User: How does a binder fit a site that mixes acidic and basic side chains with tyrosines, many of them on loops? The target is D,D-heptose 1,7-bisphosphate phosphatase from Ferroplasma, and the binder is a 71-residue minibinder.

Target: MAGKRKAVFVDRDGTLNYDTGYTHKLSDLKIYDDIIPILKEYYDQNYIIIVVTNQSGIGREYYTVEDMEAFNNKLAEELMKYGVKIEEFFYCPHLPDQGCKCRKPGTGMIEEAAKKYNIDIKNSVVIGDRTSVDGTMARKLGIKFIKVHGYD

Starting binder: QPLSPEAREFKRLLRELKRVSDRHRYSPGDPALRREVRALMRQVVAAYMKAKPGADKKRFALRLQHWYYDR

A model of the two together, with the target as the first chain:
């Protein structure tokens, strides 16, 4: 059996792309310059790159899953131009109070991705712009958190 | 140069909202924290409108929901 892969679990809004508030329009897509070399270093070391993102705008009906998928596809296409492959986007469409298992700082999206891709979670990393959300998720799993940019 | 009483109250409520929203994220099943965050959001919106009477209330409320409840 091949050994487990290590992953980068990376946040979308405020981490990969600028957050314009419930970001979903293709015209709003703008990628942070500093995240690209960070992801490239991990990718070149054979980390699988997986996005984990809270998308409550879907649950609020501000945009659809289709809108989010179009944005995600364009974002992935742009990152591929820099040699960074996003393997999959995992998302939580729920409102904060719905009691789901996927919404960060819950770990459900990472657990689902790890099952699907046979990921060595304990040797993986989380990258995000929010300590209280992404950092807490990483702490619950006992794994490294790399904070980028400054929401808080 | 000195903040108006309205601006000071807005800033006080905003600091409180940030503190309680952080706690709510760590205990999202706690209905008392949920009610407190919602009540604080309403109070912050009201205080904002008193401090800035010409501002767009709906846009501000949506931005507040995004930053302190949904993100």
């Amino acid at each position: 059996m091949a050994g487990k892969r290590k992953a980068v679990f990376v946040d979308r809004d405020g981490t990969l792309n600028y957050d314009t508030g419930y970001t979903h329009k293709l015209s709003d897509l703008k990628i942070y310059d500093d995240i690209i070399p960070i992801l490239k270093e991990y990718y070149d070391q054979n980390y699988i790159i997986i996005v984990v993102t809270n998308q409550s705008g879907i649950g609020r009906e501000y945009y659809t899953v289709e809108d989010m998928e179009a944005f995600n596809n364009k974002l992935a296409e742009e990152l591929m131009k820099y040699g960074v492959k996003i393997e999959e986007f995992f998302y939580c469409p729920h409102l904060p109070d719905q009691g789901c298992k996927c919404r960060k700082p819950g770990t459900g999206m990472i657990e689902e991705a790890a099952k699907k891709y046979n990921i060595d979670i304990k040797n993986s990393v989380v990258i995000g712009d929010r300590t209280s959300v992404d950092g807490t998720m990483a702490r619950k799993l006992g794994i490294k958190f790399i904070k980028v940019h400054g929401y808080d | 140069q000195p903040l108006s009483p309205e601006a000071r109250e807005f800033k006080r409520l905003l600091r409180e909202l940030k503190r309680v929203s952080d706690r709510h994220r760590y205990s999202p099943g706690d209905p008392a924290l949920r009610r407190e965050v919602r009540a604080l959001m309403r109070q912050v919106v009201a205080a904002y409108m008193k401090a800035k009477p010409g501002a767009d209330k709906k846009r501000f409320a949506l931005r507040l929901q995004h930053w302190y409840y949904d993100r």

Advisor: It has to match neighbouring charges of both signs while packing closely. Computation, rather than measurement, supplies every structure here and every verdict on whether binding rises, falls or holds. Each round compares one binder mutation with the running best, initially the starting design.

User: What happens with phenylalanine in place of Tyr69, in helix 3?

Advisor: The variant is predicted to bind worse. Tyr69 packs against the target's Pro96 and Asp97 and hydrogen-bonds to Asp97. Phenylalanine lacks the hydroxyl, but without a reliable pose the cause stays open.

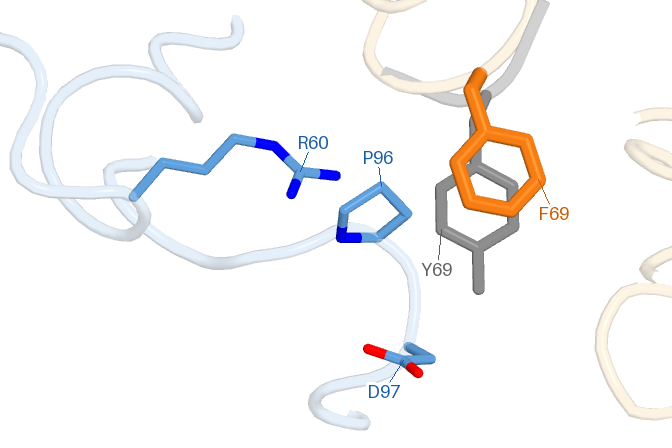
Phenylalanine (orange) in place of Tyr69 (gray), with target Arg60, Pro96 and Asp97 (blue). These views use one predicted model apiece and draw its polar contacts as dashes; the text counts only contacts that most of the models share.

User: And alanine in place of Arg25, in helix 1?

Advisor: In this background it is predicted to be damaging. Arg25 sits near the target's like-charged Arg130, which does not explain why removing it hurts, and the variant's placement is uncertain.

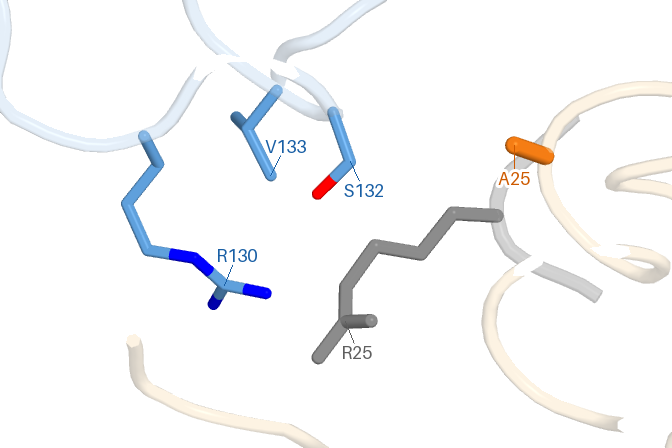
Alanine in place of Arg25, overlaid on the earlier pose, with target Arg130, Ser132 and Val133.

User: What about leucine in place of Tyr69?

Advisor: It is predicted to be tolerated, though the running best keeps tyrosine. Leucine only grazes target Arg60, Pro96 and Arg103. The hydrogen bond to target Asp97 goes, as does binder Arg38's salt bridge to it. A missing hydroxyl alone therefore seems unable to explain the phenylalanine result.

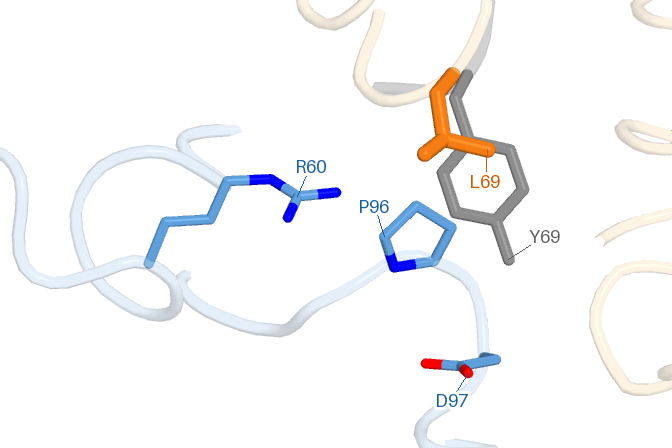
Leucine in place of Tyr69, with target Arg60, Pro96 and Asp97.

User: How does phenylalanine in place of Gln65, in helix 3, fare?

Advisor: It is predicted to bind worse. Gln65 hydrogen-bonds to target Tyr22, Arg60 and Tyr62. A nonpolar ring probably forfeits that network, although its position cannot be modelled confidently.

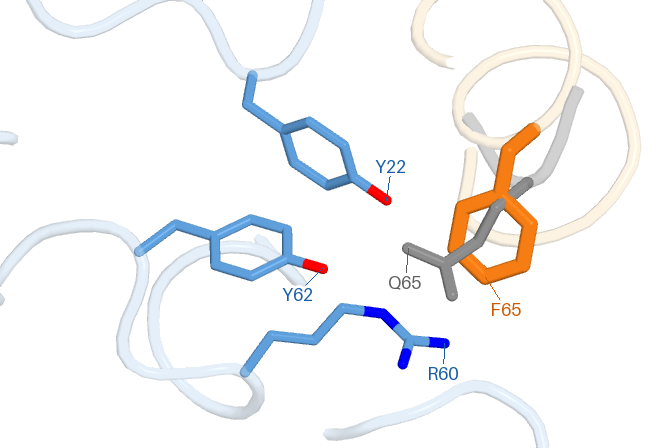
Phenylalanine in place of Gln65, with target Tyr22, Arg60 and Tyr62.

User: Histidine in place of Lys18, in helix 1?

Advisor: That mutation is predicted to be damaging. Lys18 merely brushes target Asp152, and the variant has no dependable pose, so the contacts offer little explanation.

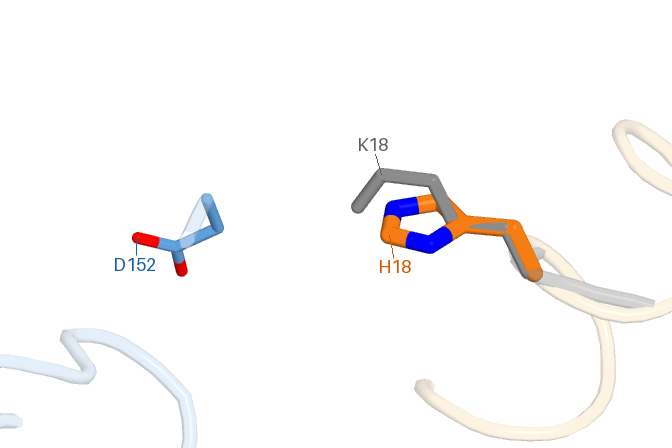
Histidine in place of Lys18, overlaid on the earlier pose, with target Asp152.

User: What does glutamate in place of Tyr26, in helix 1, do?

Advisor: This variant is predicted to bind better and becomes the running best. Tyrosine lies against target Ser132 and Thr136, hydrogen-bonding to the latter. Glutamate instead forms a salt bridge with target Arg139, suggesting that a negative charge suits this patch if it can reach.

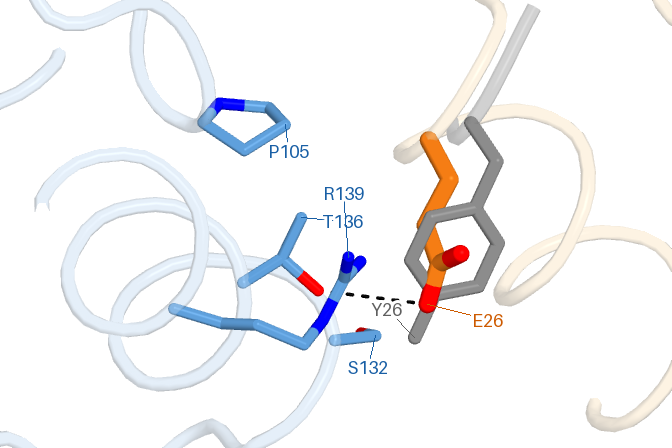
Glutamate in place of Tyr26, with target Ser132, Thr136 and Arg139.

User: And glycine in place of Asp70, in helix 3?

Advisor: It is predicted to bind far worse. Asp70 nestles against target Tyr22, Ser56 and Arg60, with a hydrogen bond to the tyrosine and a salt bridge to the arginine, while its backbone bonds to target Arg103. No reliable pose emerges for glycine, but losing the carboxylate is a likely cause.

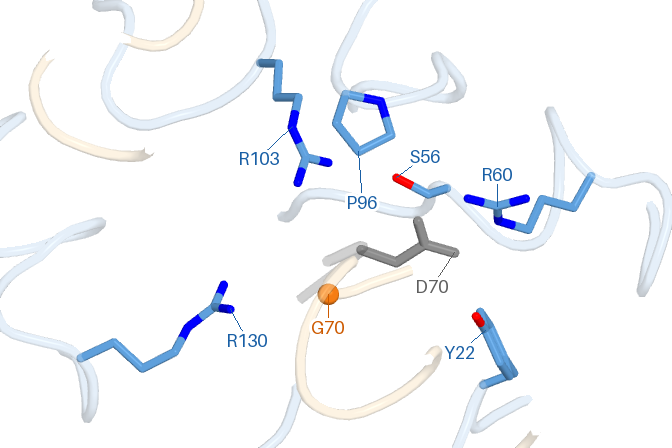
Glycine in place of Asp70, overlaid on the earlier pose, with target Tyr22, Ser56, Arg60 and Arg103.

User: What about glycine in place of Pro28, in the loop after helix 1?

Advisor: The design is predicted to bind far better, and Gly28 joins Glu26 in the running best. Neither proline nor glycine makes lasting contact with the target, but binder Arg71 gains a salt bridge to target Asp11. A more flexible loop may let the helices settle differently.

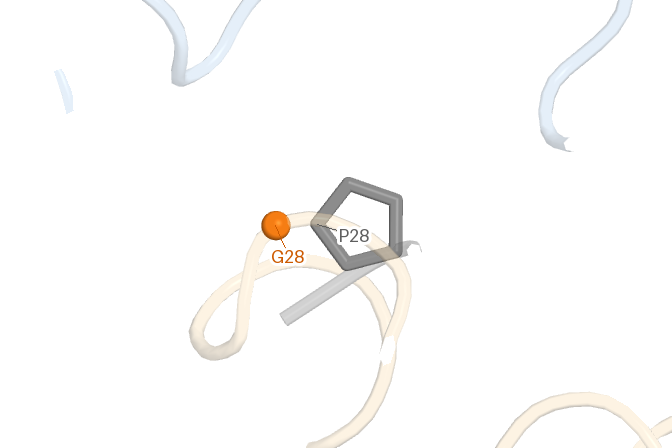
Glycine in place of Pro28, with the old binder overlaid on the new pose and no target residue near enough to draw.

User: How does the round with glutamate in place of Gln65 go?

Advisor: The mutation is predicted to be damaging. Glutamate gains a salt bridge to target Arg60 but loses the hydrogen bonds to target Tyr22 and Tyr62, and binder Arg38 loses its bridge to target Asp97. The neutral amide, which both donates and accepts hydrogen bonds, seems the better match.

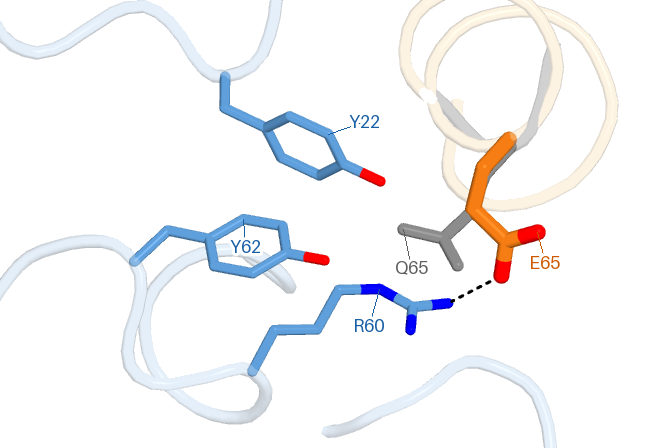
Glutamate in place of Gln65, with target Tyr22, Arg60 and Tyr62.

User: Aspartate in place of Glu26?

Advisor: That variant is predicted to bind far worse. In the running best, Glu26 now rests against target Ser132. Aspartate keeps the charge but is one carbon shorter, so reach may matter, though its pose is uncertain.

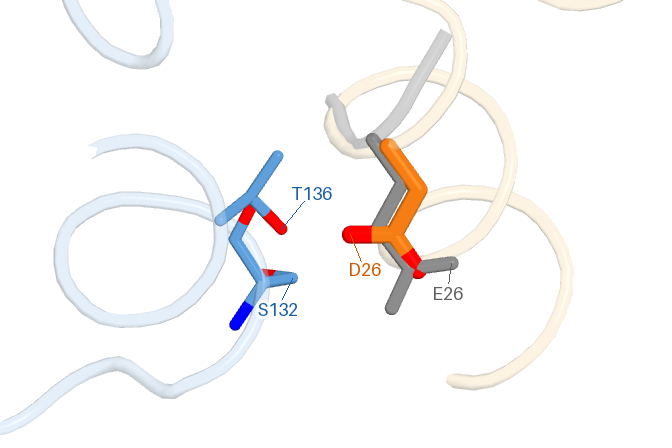
Aspartate in place of Glu26, overlaid on the earlier pose, with target Ser132 and Thr136.

User: And threonine in place of Asp70?

Advisor: It is predicted to be severely damaging. The variant cannot be placed reliably, but threonine, like glycine, has no charge to pair with target Arg60. A hydroxyl apparently cannot stand in for the carboxylate.

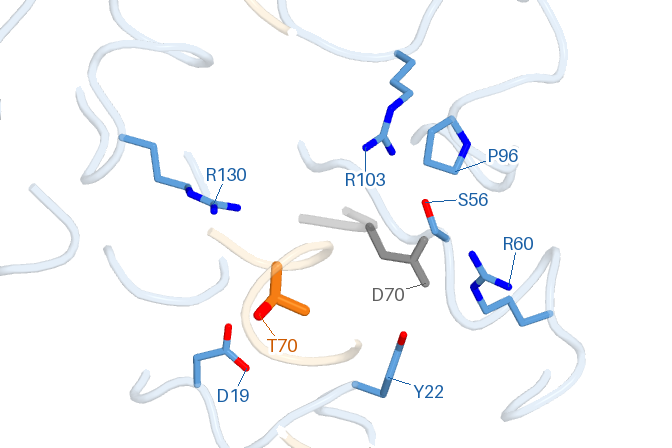
Threonine in place of Asp70, overlaid on the earlier pose, with target Tyr22, Ser56, Arg60 and Arg103.

User: What comes of threonine in place of Arg38, in helix 2?

Advisor: The design is predicted to bind far worse. Arginine forms a salt bridge with target Asp97, whereas the short, neutral threonine holds no contact. That loss may contribute, but the tolerated Leu69 variant also lacks the bridge, so it is probably not the whole explanation.

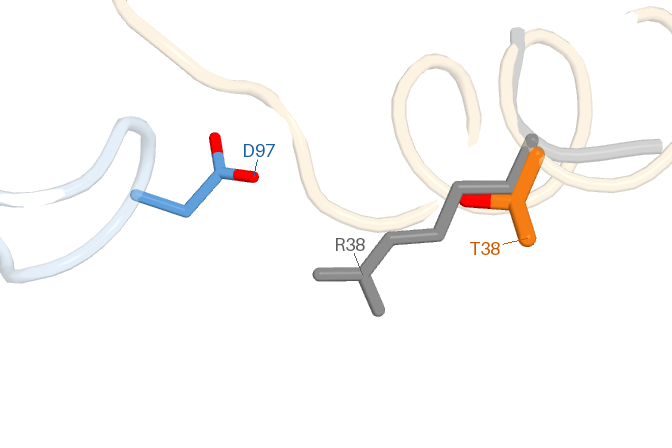
Threonine in place of Arg38, with target Asp97.

User: Phenylalanine in place of Leu62, in helix 3?

Advisor: It is predicted to bind worse. Both side chains lean on target Tyr22 and Tyr62, but binder Arg25 loses its packing against target Ser132. The bulkier ring may shift the binder without adding a partner.

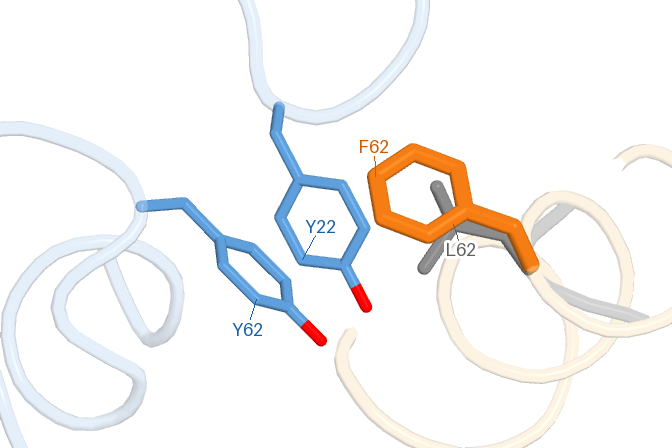
Phenylalanine in place of Leu62, with target Tyr22 and Tyr62.

User: How about threonine in place of Asp22, in helix 1?

Advisor: This mutation is predicted to be damaging. Aspartate hydrogen-bonds to target Ser132 and Tyr151, while threonine scarcely reaches Ser132. Losing those bonds plausibly accounts for the decline.

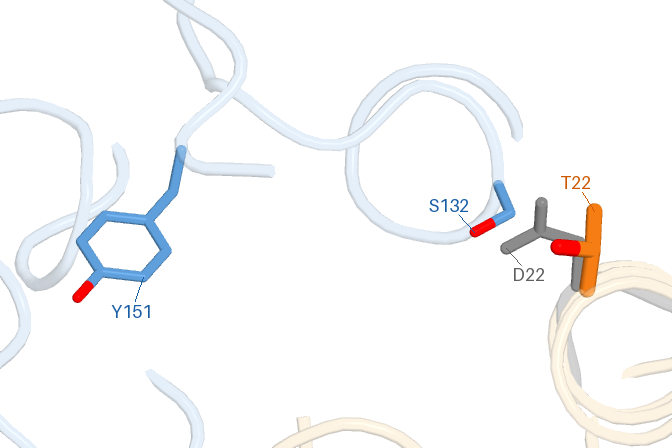
Threonine in place of Asp22, with target Ser132 and Tyr151.

User: And asparagine in place of His66, in helix 3?

Advisor: The variant is predicted to bind far worse. His66 fits against target Asp19, Gly21 and Tyr22, hydrogen-bonding to Asp19 and the backbone of Tyr22. The smaller asparagine may be unable to combine that packing and bonding, though there is no trustworthy pose to confirm it.

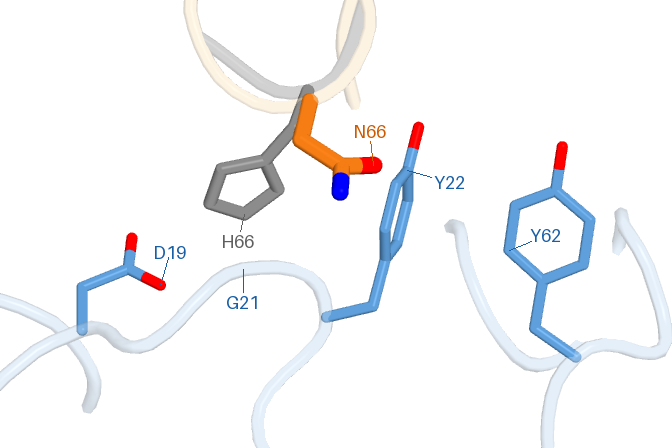
Asparagine in place of His66, overlaid on the earlier pose, with target Asp19, Gly21 and Tyr22.

User: What does alanine in place of Arg25 do in the current running best?

Advisor: Here it is predicted to be advantageous, and it is carried forward. Arginine packs against target Ser132 and Val133 but brings a positive charge close to target Arg130. Alanine only skims these residues, and Arg130 gains a hydrogen bond with binder Ser21 and a salt bridge with binder Asp22. Since the same mutation hurts the starting design, its benefit appears to depend on Glu26, Gly28 or both.

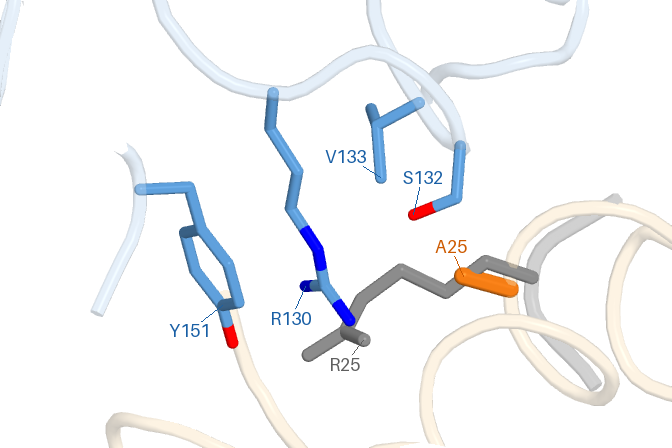
Alanine in place of Arg25, with target Arg130, Ser132 and Val133.

User: Serine in place of Arg34, in helix 2?

Advisor: It is predicted to be tolerated, and the running best stays as it is. Serine gives up arginine's packing against target Asp97, while binder Tyr69 gains a hydrogen bond to that residue, perhaps compensating.

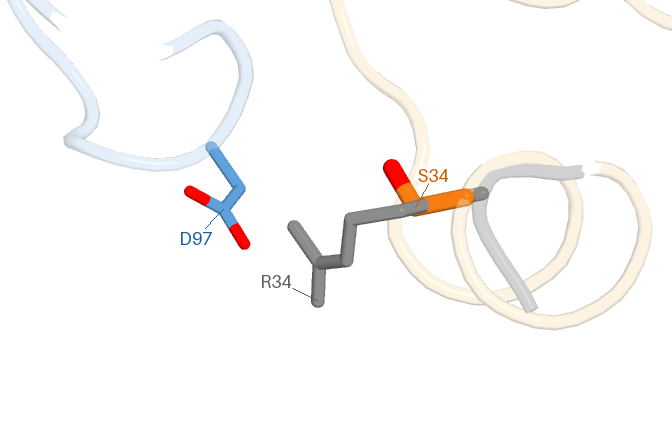
Serine in place of Arg34, with target Asp97.

User: Which design ranks highest overall?

Advisor: The one carrying Ala25, Glu26 and Gly28. It is predicted to bind far better than the start, with a confidently modelled interface.

Its sequence: QPLSPEAREFKRLLRELKRVSDRHAESGGDPALRREVRALMRQVVAAYMKAKPGADKKRFALRLQHWYYDR

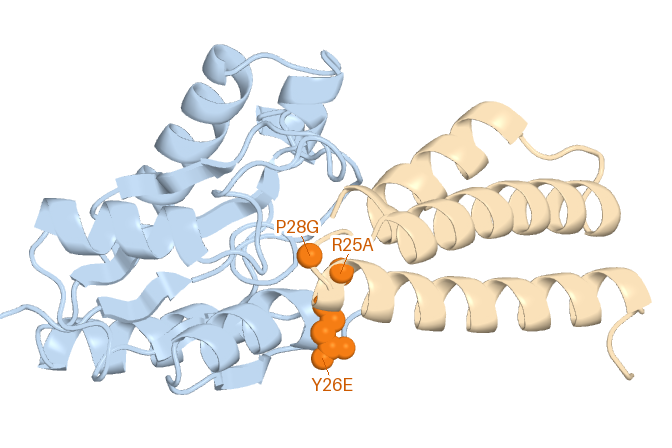
The final complex, with the target pale blue, the binder pale orange and side chains that differ from the start as orange spheres.

User: What does this target want from a binder?

Advisor: The predictions favor an interface centred on binder helix 3: aspartate at 70 against target Arg60, histidine at 66 against target Asp19, and glutamine at 65 and leucine at 62 against target Tyr22 and Tyr62. Binder Trp67 packs against target Tyr151, and binder Arg71 pairs with target Asp11, Asp19 and Asp129, though no round tests either position.

Elsewhere on the binder, they favor arginine at 38, lysine at 18, aspartate at 22, the longer glutamate at 26 and a flexible glycine at 28. With those last two present, a small, neutral alanine at 25 suits the approach to target Arg130. Position 34 accepts serine, and 69 accepts leucine better than phenylalanine. The mutations predicted to cost most are those that strip the charge from Asp70 or Arg38, shorten Glu26, or trade the ring of His66 for a small amide.